# Designing a minibinder for a bacterial (p)ppGpp synthetase/hydrolase

A single tryptophan lies among the leucines, alanines and charged side chains of a helical site on the bacterial bifunctional (p)ppGpp synthetase/guanosine-3',5'-bis(diphosphate) 3'-pyrophosphohydrolase. A 67-residue minibinder meets this site with two helices. All structures and binding effects here come from evaluating computer-built interfaces, not from measurement.

Target: MPTSPSRILRAVAFAADRHRFQRRKDEEASPYINHPIEVAEVLSIEAGVDDEVTLIAALLHDTVEDTETTIEEIGELFGPMVAAVVAEVTDDPTLPRNERRRIQLERAGGASREAKLVKIADKICNIRDVVSRPPTGWSFERRREYVLWAAAVAKNCAGIIPHLDTVAENELSRAMATIGNP

Starting binder: MDEDREERREYLALILEVYAKDFSEALEKAKKDGSPESLRRAENLLIFLAFVYYQFFLDEEEEEEEQ

Co-folded model of the target and the binder:
């Protein structure tokens, strides 16, 4: 079903407000809202996804994890299907990073169609960012490990939109060829 | 105490399994068609598989040196 432009804009406005004090980890500390917008762009423009639930979930995918937003609140504002997808892509922030990485790998293949698409697009964006706007203080080895992990999560989600899977694999290869070889 | 390191080793093992599977499939495809693209994909996945293994092994050695 085609998306309603007003519902997409409401999701952007909501996410921008909730992330208003959050900044990216790169040298420029750019506004965090740029990340979920980029994820939605990958899905819409590069993958041809026009499903409203998937696109809104992409815009909101870090609101519960990173802000005071609750899954219940998302359900009230954007509907239960969006809330369910956001719940599938929300990590438990109280767990150590390596445990969260293991859990993401283990759960990726069993996620819903919409959640898998959000996960793939998120990893594509993060892989691109590690190359072009690396987090401050990350060694080349840490960047490579992240890329290899992120691509592995995306590979476990693969099989829905072949072109999106190809984009993810191309970003993996490009990142591994570029990190440490300016 | 080393729970985070054990979790890292566990997720690296899962990553290793993902790349090993992908490499095996890419190698089978390259055997069938022999195209430059199929051969390069298989080569890249082999390199990535080796990189995952190196990260896992390196962490074991670094931990011992710090003690």
């Amino acid at each position: 079903m085609p998306t309603s432009p007003s519902r997409i804009l409401r999701a952007v406005a909501f996410a921008a407000d909730r992330h208003r004090f959050q900044r990216r980890k790169d040298e420029e500390a750019s506004p965090y809202i740029n990340h979920p917008i980029e994820v939605a762009e990958v899905l819409s423009i590069e993958a041809g996804v026009d499903d409203e639930v998937t696109l809104i979930a992409a815009l909101l995918h870090d609101t519960v994890e990173d802000t005071e937003t609750t899954i219940e609140e998302i359900g009230e504002l954007f509907g239960p299907m969006v809330a369910a997808v956001v719940a599938e892509v929300t990590d438990d922030p109280t767990l150590p990073r390596n445990e969260r990485r293991r859990i993401q790998l283990e759960r990726a293949g069993g996620a819903s169609r919409e959640a898998k698409l959000v996960k793939i697009a998120d990893k594509i964006c993060n892989i691109r960012d590690v190359v072009s706007r690396p987090p401050t203080g990350w060694s080349f080895e840490r960047r490579r490990e992240y890329v290899l992990w992120a691509a592995a999560v995306a590979k476990n989600c693969a099989g829905i939109i072949p072109h999106l899977d190809t984009v993810a694999e191309n970003e993996l290869s490009r990142a591994m060829a570029t990190i440490g070889n300016p | 105490m080393d729970e985070d390191r054990e979790e890292r080793r566990e997720y690296l093992a899962l990553i290793l399994e993902v790349y090993a599977k992908d490499f095996s499939e890419a190698l089978e495809k390259a055997k069938k068609d022999g195209s430059p693209e199929s051969l390069r994909r298989a080569e890249n996945l082999l390199i990535f598989l080796a990189f995952v293994y190196y990260q896992f092994f390196l962490d074991e050695e670094e931990e011992e040196e710090e003690q």

Each mutant is made from, and compared with, the baseline: the best design so far.

## The patch around Leu148

On helix 2, binder Phe48 rests against target Leu148, Leu172, Ser173 and Met176. What does F48Y do?

Prediction: Affinity increases, and F48Y enters the baseline. Tyrosine keeps the hydrophobic contacts but leaves Ser173, while binder Phe51 shifts from target Met176 toward Glu141. No new hydrogen bond appears, so the cause is unclear.

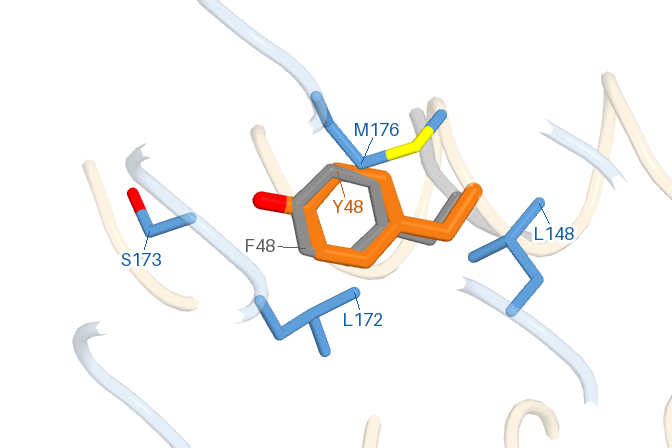
F48Y near target Leu148, Leu172, Ser173 and Met176, with the old side chain gray, the new one orange and target residues blue. Each close-up shows one of several predicted models, with close polar atoms joined by dashes; the text counts only contacts that most of the models share.

On helix 1, binder Tyr19 hydrogen-bonds to the backbone of target Leu148 and contacts Leu148, Lys155 and Leu172. Binder Val52, on helix 2, also meets Leu148. How does Y19H with V52I fare?

Prediction: Affinity is lower. Ile52 still touches Leu148, and His19 keeps the hydrogen bond but loses Lys155 and Leu172. The smaller, more polar ring may cover this patch poorly, though either mutation could be responsible.

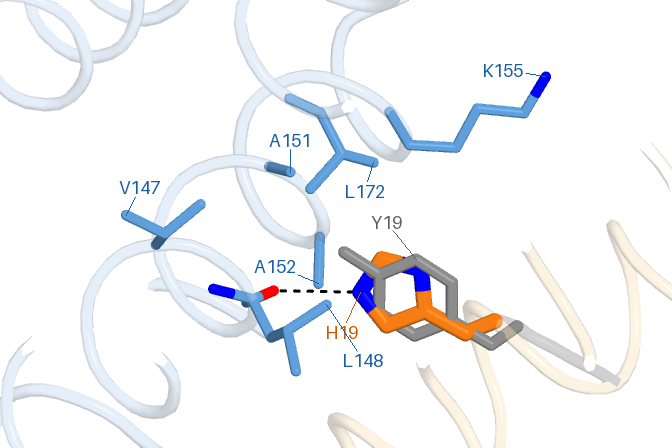
Y19H beside target Leu148, Lys155 and Leu172.

Binder Val18, on helix 1, lies against target Ala152 and Lys155. What follows from V18D?

Prediction: Affinity falls sharply, and the binder can no longer be placed with confidence. Despite the nearby lysine, burying a carboxylate against alanine probably costs too much lost hydration.

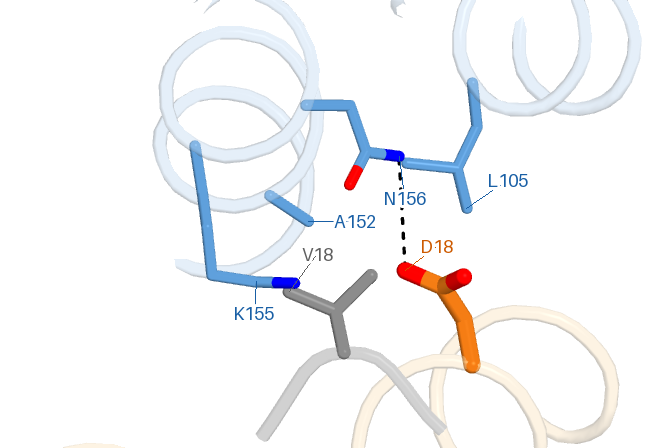
V18D near target Ala152 and Lys155.

Binder Arg8, on helix 1, touches target Asn98 and forms a salt bridge with Glu145; Tyr48 covers the hydrophobic patch. What about R8E with Y48G?

Prediction: Affinity is much lower. The salt bridge disappears, Glu8 only grazes Asn98, and Gly48 hardly reaches Leu148. Lost charge pairing and lost packing could both contribute.

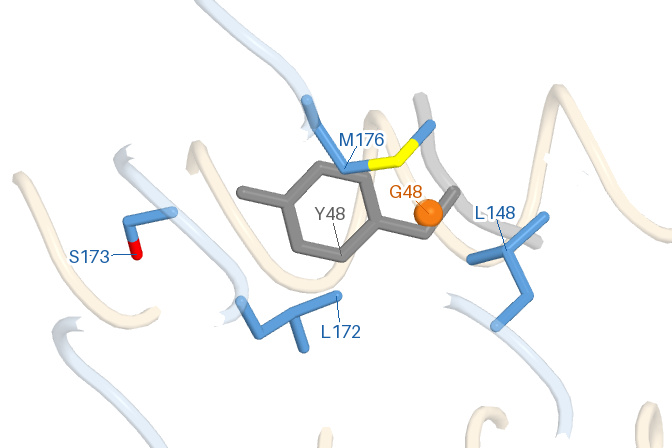
Y48G with target Leu148, Leu172, Ser173 and Met176.

## The helix bearing Asn98 and Leu105

Binder Leu14, on helix 1, contacts target Leu105 and Glu106. Binder Arg41, on helix 2, pairs with target Glu169 but sits near the like-charged Lys155. How does L14F with R41A compare?

Prediction: Affinity decreases steeply, with no reliable bound arrangement. The ring may crowd the interface, or the salt bridge may be missed; this mutant cannot separate the two.

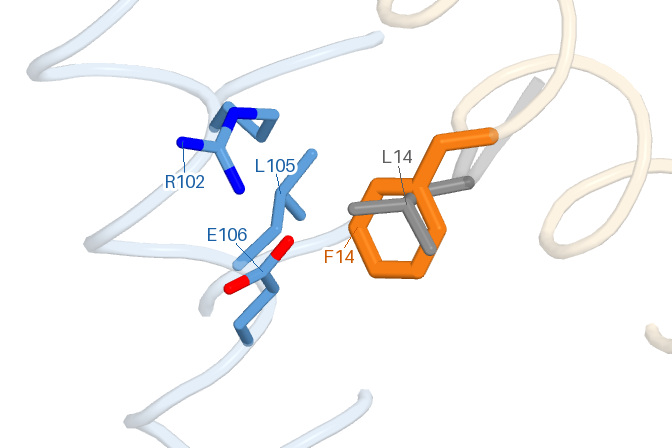
L14F near target Arg102, Leu105 and Glu106.

At binder Leu14, against target Leu105 and Glu106, and Val52, against Leu148, what do L14I and V52F do?

Prediction: Affinity decreases. Ile14 adds contact with target Arg102 and Phe52 with Glu145, but binder Asp4 loses a hydrogen bond to Asn98. Extra contacts need not mean a better fit.

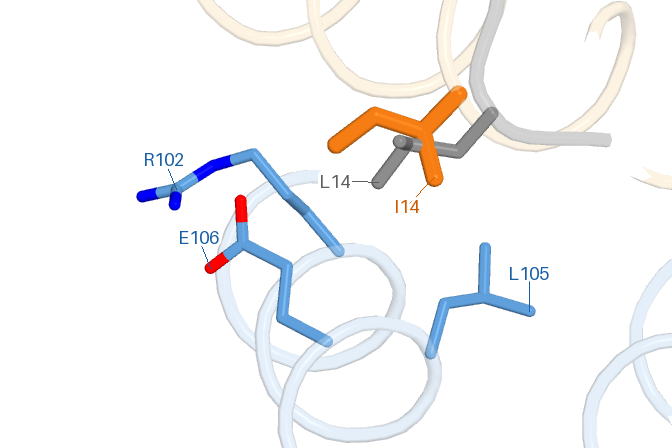
L14I among target Arg102, Leu105 and Glu106.

What if only that leucine on target Leu105 and Glu106 changes, through L14V?

Prediction: Affinity is essentially unchanged, so Leu14 stays. Valine keeps both partners and adds Arg102, suggesting that a smaller aliphatic group suffices. The Asp4 hydrogen bond goes here too, so its loss alone is unlikely to explain the previous result.

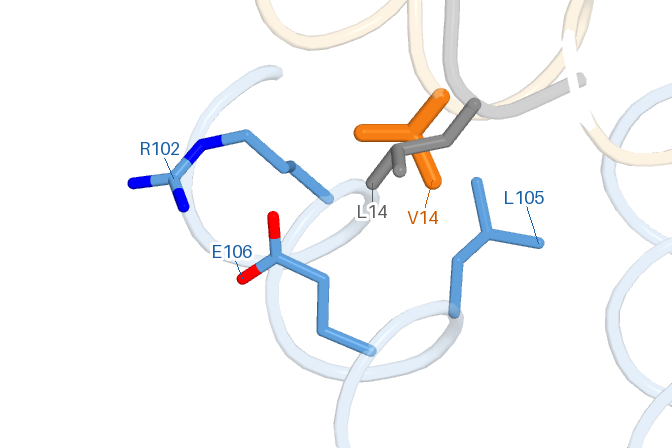
L14V beside target Arg102, Leu105 and Glu106.

Binder Arg8 spans target Asn98 and Glu145. What is the effect of R8S?

Prediction: Affinity is lower. Serine hydrogen-bonds to Asn98 but cannot bridge to Glu145, and binder Glu7 loses its salt bridge with target Arg102. A long, positive side chain seems valuable here, consistent with the R8E-containing mutant.

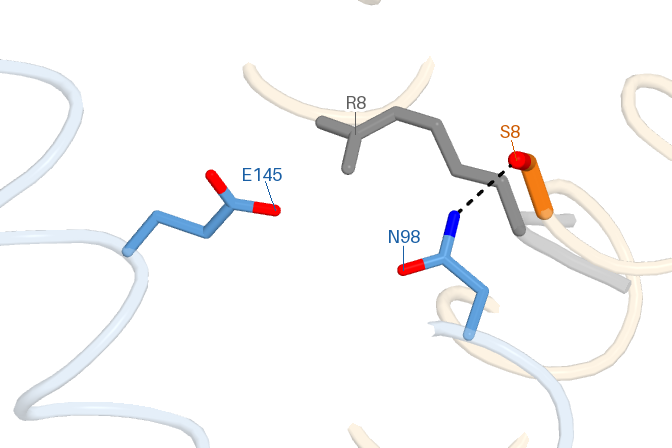
R8S with target Asn98 and Glu145.

## Around Trp149

Binder Tyr11, on helix 1, contacts target Asn98, Arg101, Arg102, Leu105 and Trp149, and hydrogen-bonds to Arg101 and Glu145. Binder Tyr54, on helix 2, has no lasting target contact. What happens with Y11M and Y54K?

Prediction: Affinity is higher, and both mutations join the baseline. Met11 nestles against Arg101, Arg102 and Trp149 without the hydrogen bonds. Its flexible chain may fit more comfortably, but Lys54, though also out of steady contact, could help indirectly.

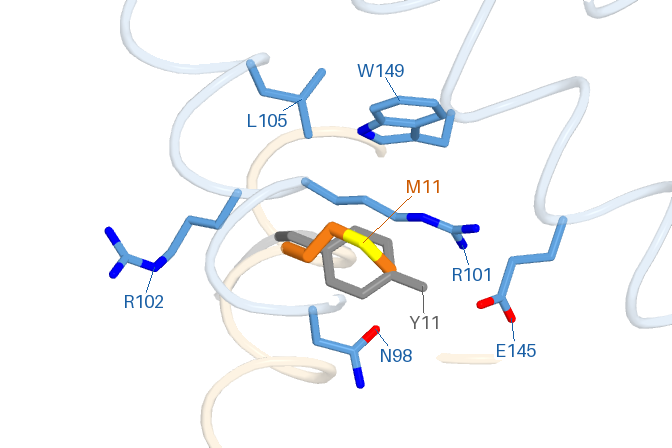
Y11M near target Arg101, Arg102, Glu145 and Trp149.

Binder Val18 meets target Ala152 and Lys155, while Tyr48 meets Leu148, Leu172 and Met176. What comes of V18W with Y48H?

Prediction: Affinity drops greatly. The binder shifts, bringing Trp18 to target Leu105 and Asn156, and His48 to Glu169 and Leu172 with a hydrogen bond to Ser173. Tryptophan may be too bulky, histidine too polar, or both.

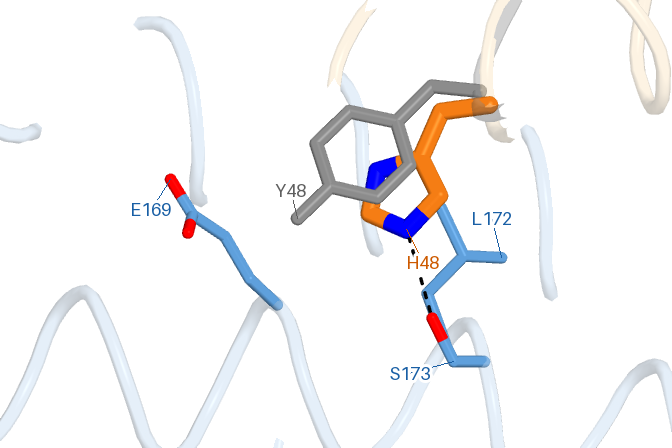
Y48H near target Glu169, Leu172 and Ser173, with the old binder overlaid on the new pose.

Binder Met11 reaches target Arg101, Arg102 and Trp149. On helix 2, Phe51 lies along target Glu141, Arg144, Glu145 and Leu148. How do M11I and F51I perform together?

Prediction: Affinity decreases. Ile11 touches only Asn98 and Arg102, and Ile51 only Leu148. Short, branched isoleucine may lack the reach for Trp149, though neither mutation is tested alone.

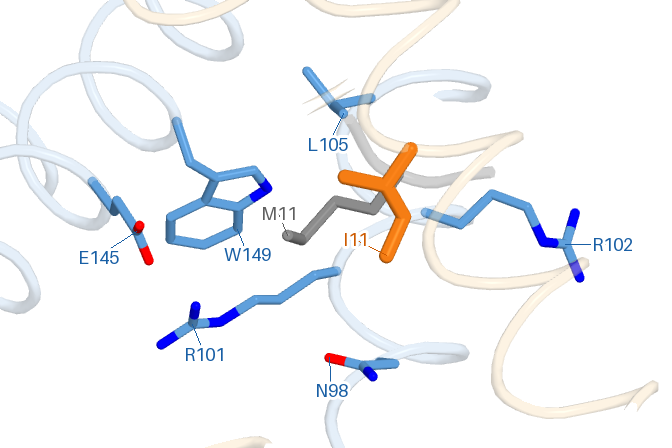
M11I near target Asn98, Arg101, Arg102 and Trp149.

## Along the helix from Glu141 to Lys155

Binder Met1, in a loop, makes no steady target contact. Tyr19 now touches target Leu148 and Lys155, still bonding to the Leu148 backbone. What do M1S and Y19F change?

Prediction: Affinity stays about level, and neither is kept. Ser1 remains uninvolved, while Phe19 gives up the hydrogen bond and gains target Leu172.

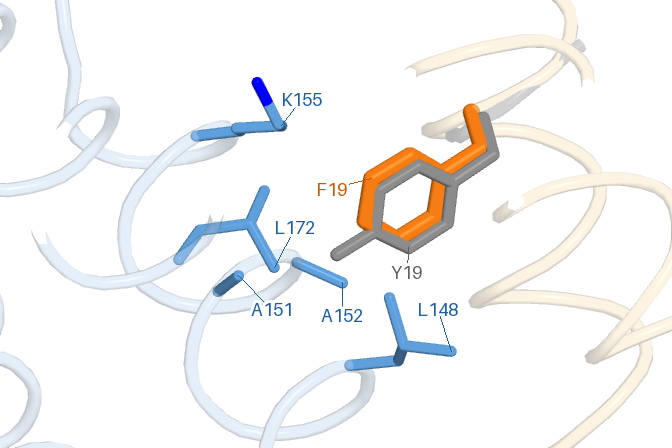
Y19F beside target Leu148, Lys155 and Leu172.

Does removing the hydroxyl that bonds to target Leu148 matter when Y19F is made alone?

Prediction: Affinity again holds steady, so Tyr19 remains. Phe19 makes the same contacts as in the double mutant. Since histidine kept the bond in a poorer mutant, nonpolar coverage may matter more here.

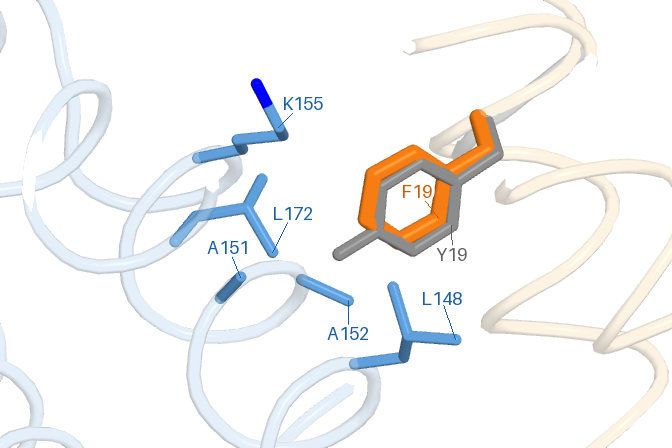
Y19F with target Leu148, Ala152, Lys155 and Leu172.

Binder Leu14 touches target Leu105 and Glu106, while Leu45, on helix 2, just brushes Lys155. What does L14V with L45T give?

Prediction: Affinity is similar, and the baseline stands. Val14 meets Arg102 and Leu105, and Thr45 has no persistent target contact. Position 45 probably contributes little.

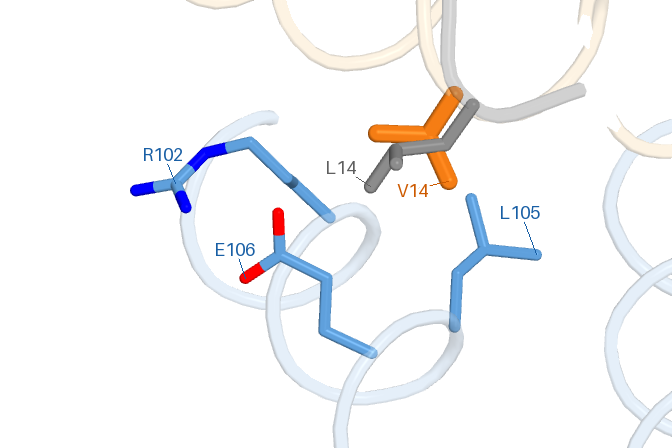
L14V near target Arg102, Leu105 and Glu106.

Binder Phe51 stretches across target Glu141, Arg144, Glu145 and Leu148. What happens with F51E?

Prediction: Affinity shows no clear change, so Phe51 is retained. Glutamate keeps Leu148 and forms a salt bridge with Arg144, which may offset the lost ring packing.

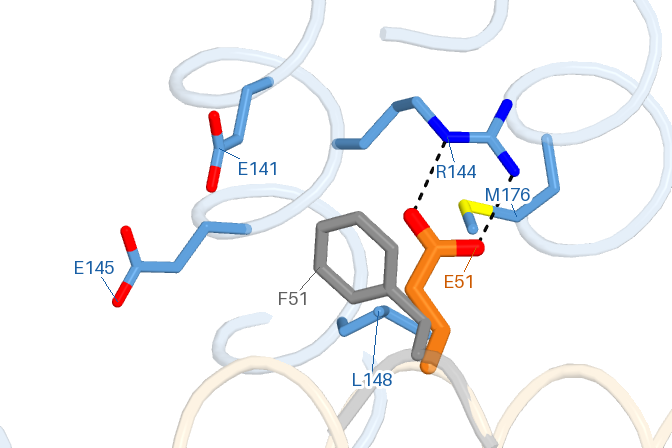
F51E near target Glu141, Arg144, Glu145 and Leu148.

## The whole interface

The best design carries Y11M, F48Y and Y54K. Its modelled interface is confident, and its predicted affinity is higher than the starting binder's.

Final binder: MDEDREERREMLALILEVYAKDFSEALEKAKKDGSPESLRRAENLLIYLAFVYKQFFLDEEEEEEEQ

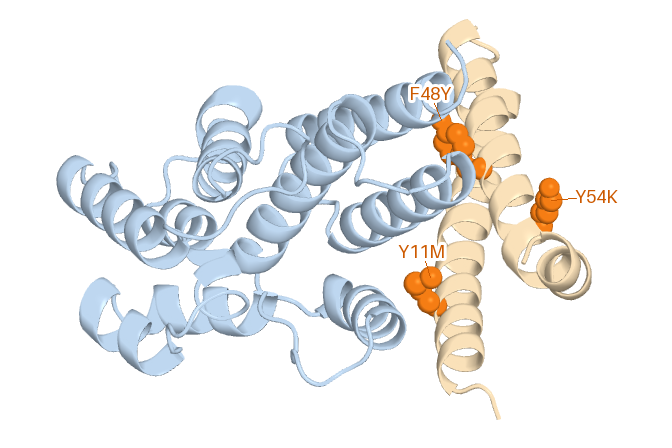
The final complex, with the target pale blue, the binder pale orange and side chains differing from the start as orange spheres.

The predictions favor a nonpolar center. At binder position 48, tyrosine does best over target Leu148, Leu172 and Met176, and tyrosine or phenylalanine serves at 19. Valine suits 18, and leucine or valine suits 14. Methionine at 11, against target Trp149, is favored in company with Lys54.

Around that center, the models favor binder Arg8 opposite target Glu145, and accept phenylalanine or glutamate at 51. The final design also pairs binder Glu7 and Glu10 with target Arg102, Asp22 with Lys155, and Arg41 with Glu169, though these pairs are not individually tested.

The predictions argue most directly against aspartate at 18 and serine at 8. With evidence only from double mutants, they also discourage large rings at 14, 18 or 52, histidine at 19 or 48, glycine at 48, isoleucine at 11 or 51, glutamate at 8 and alanine at 41.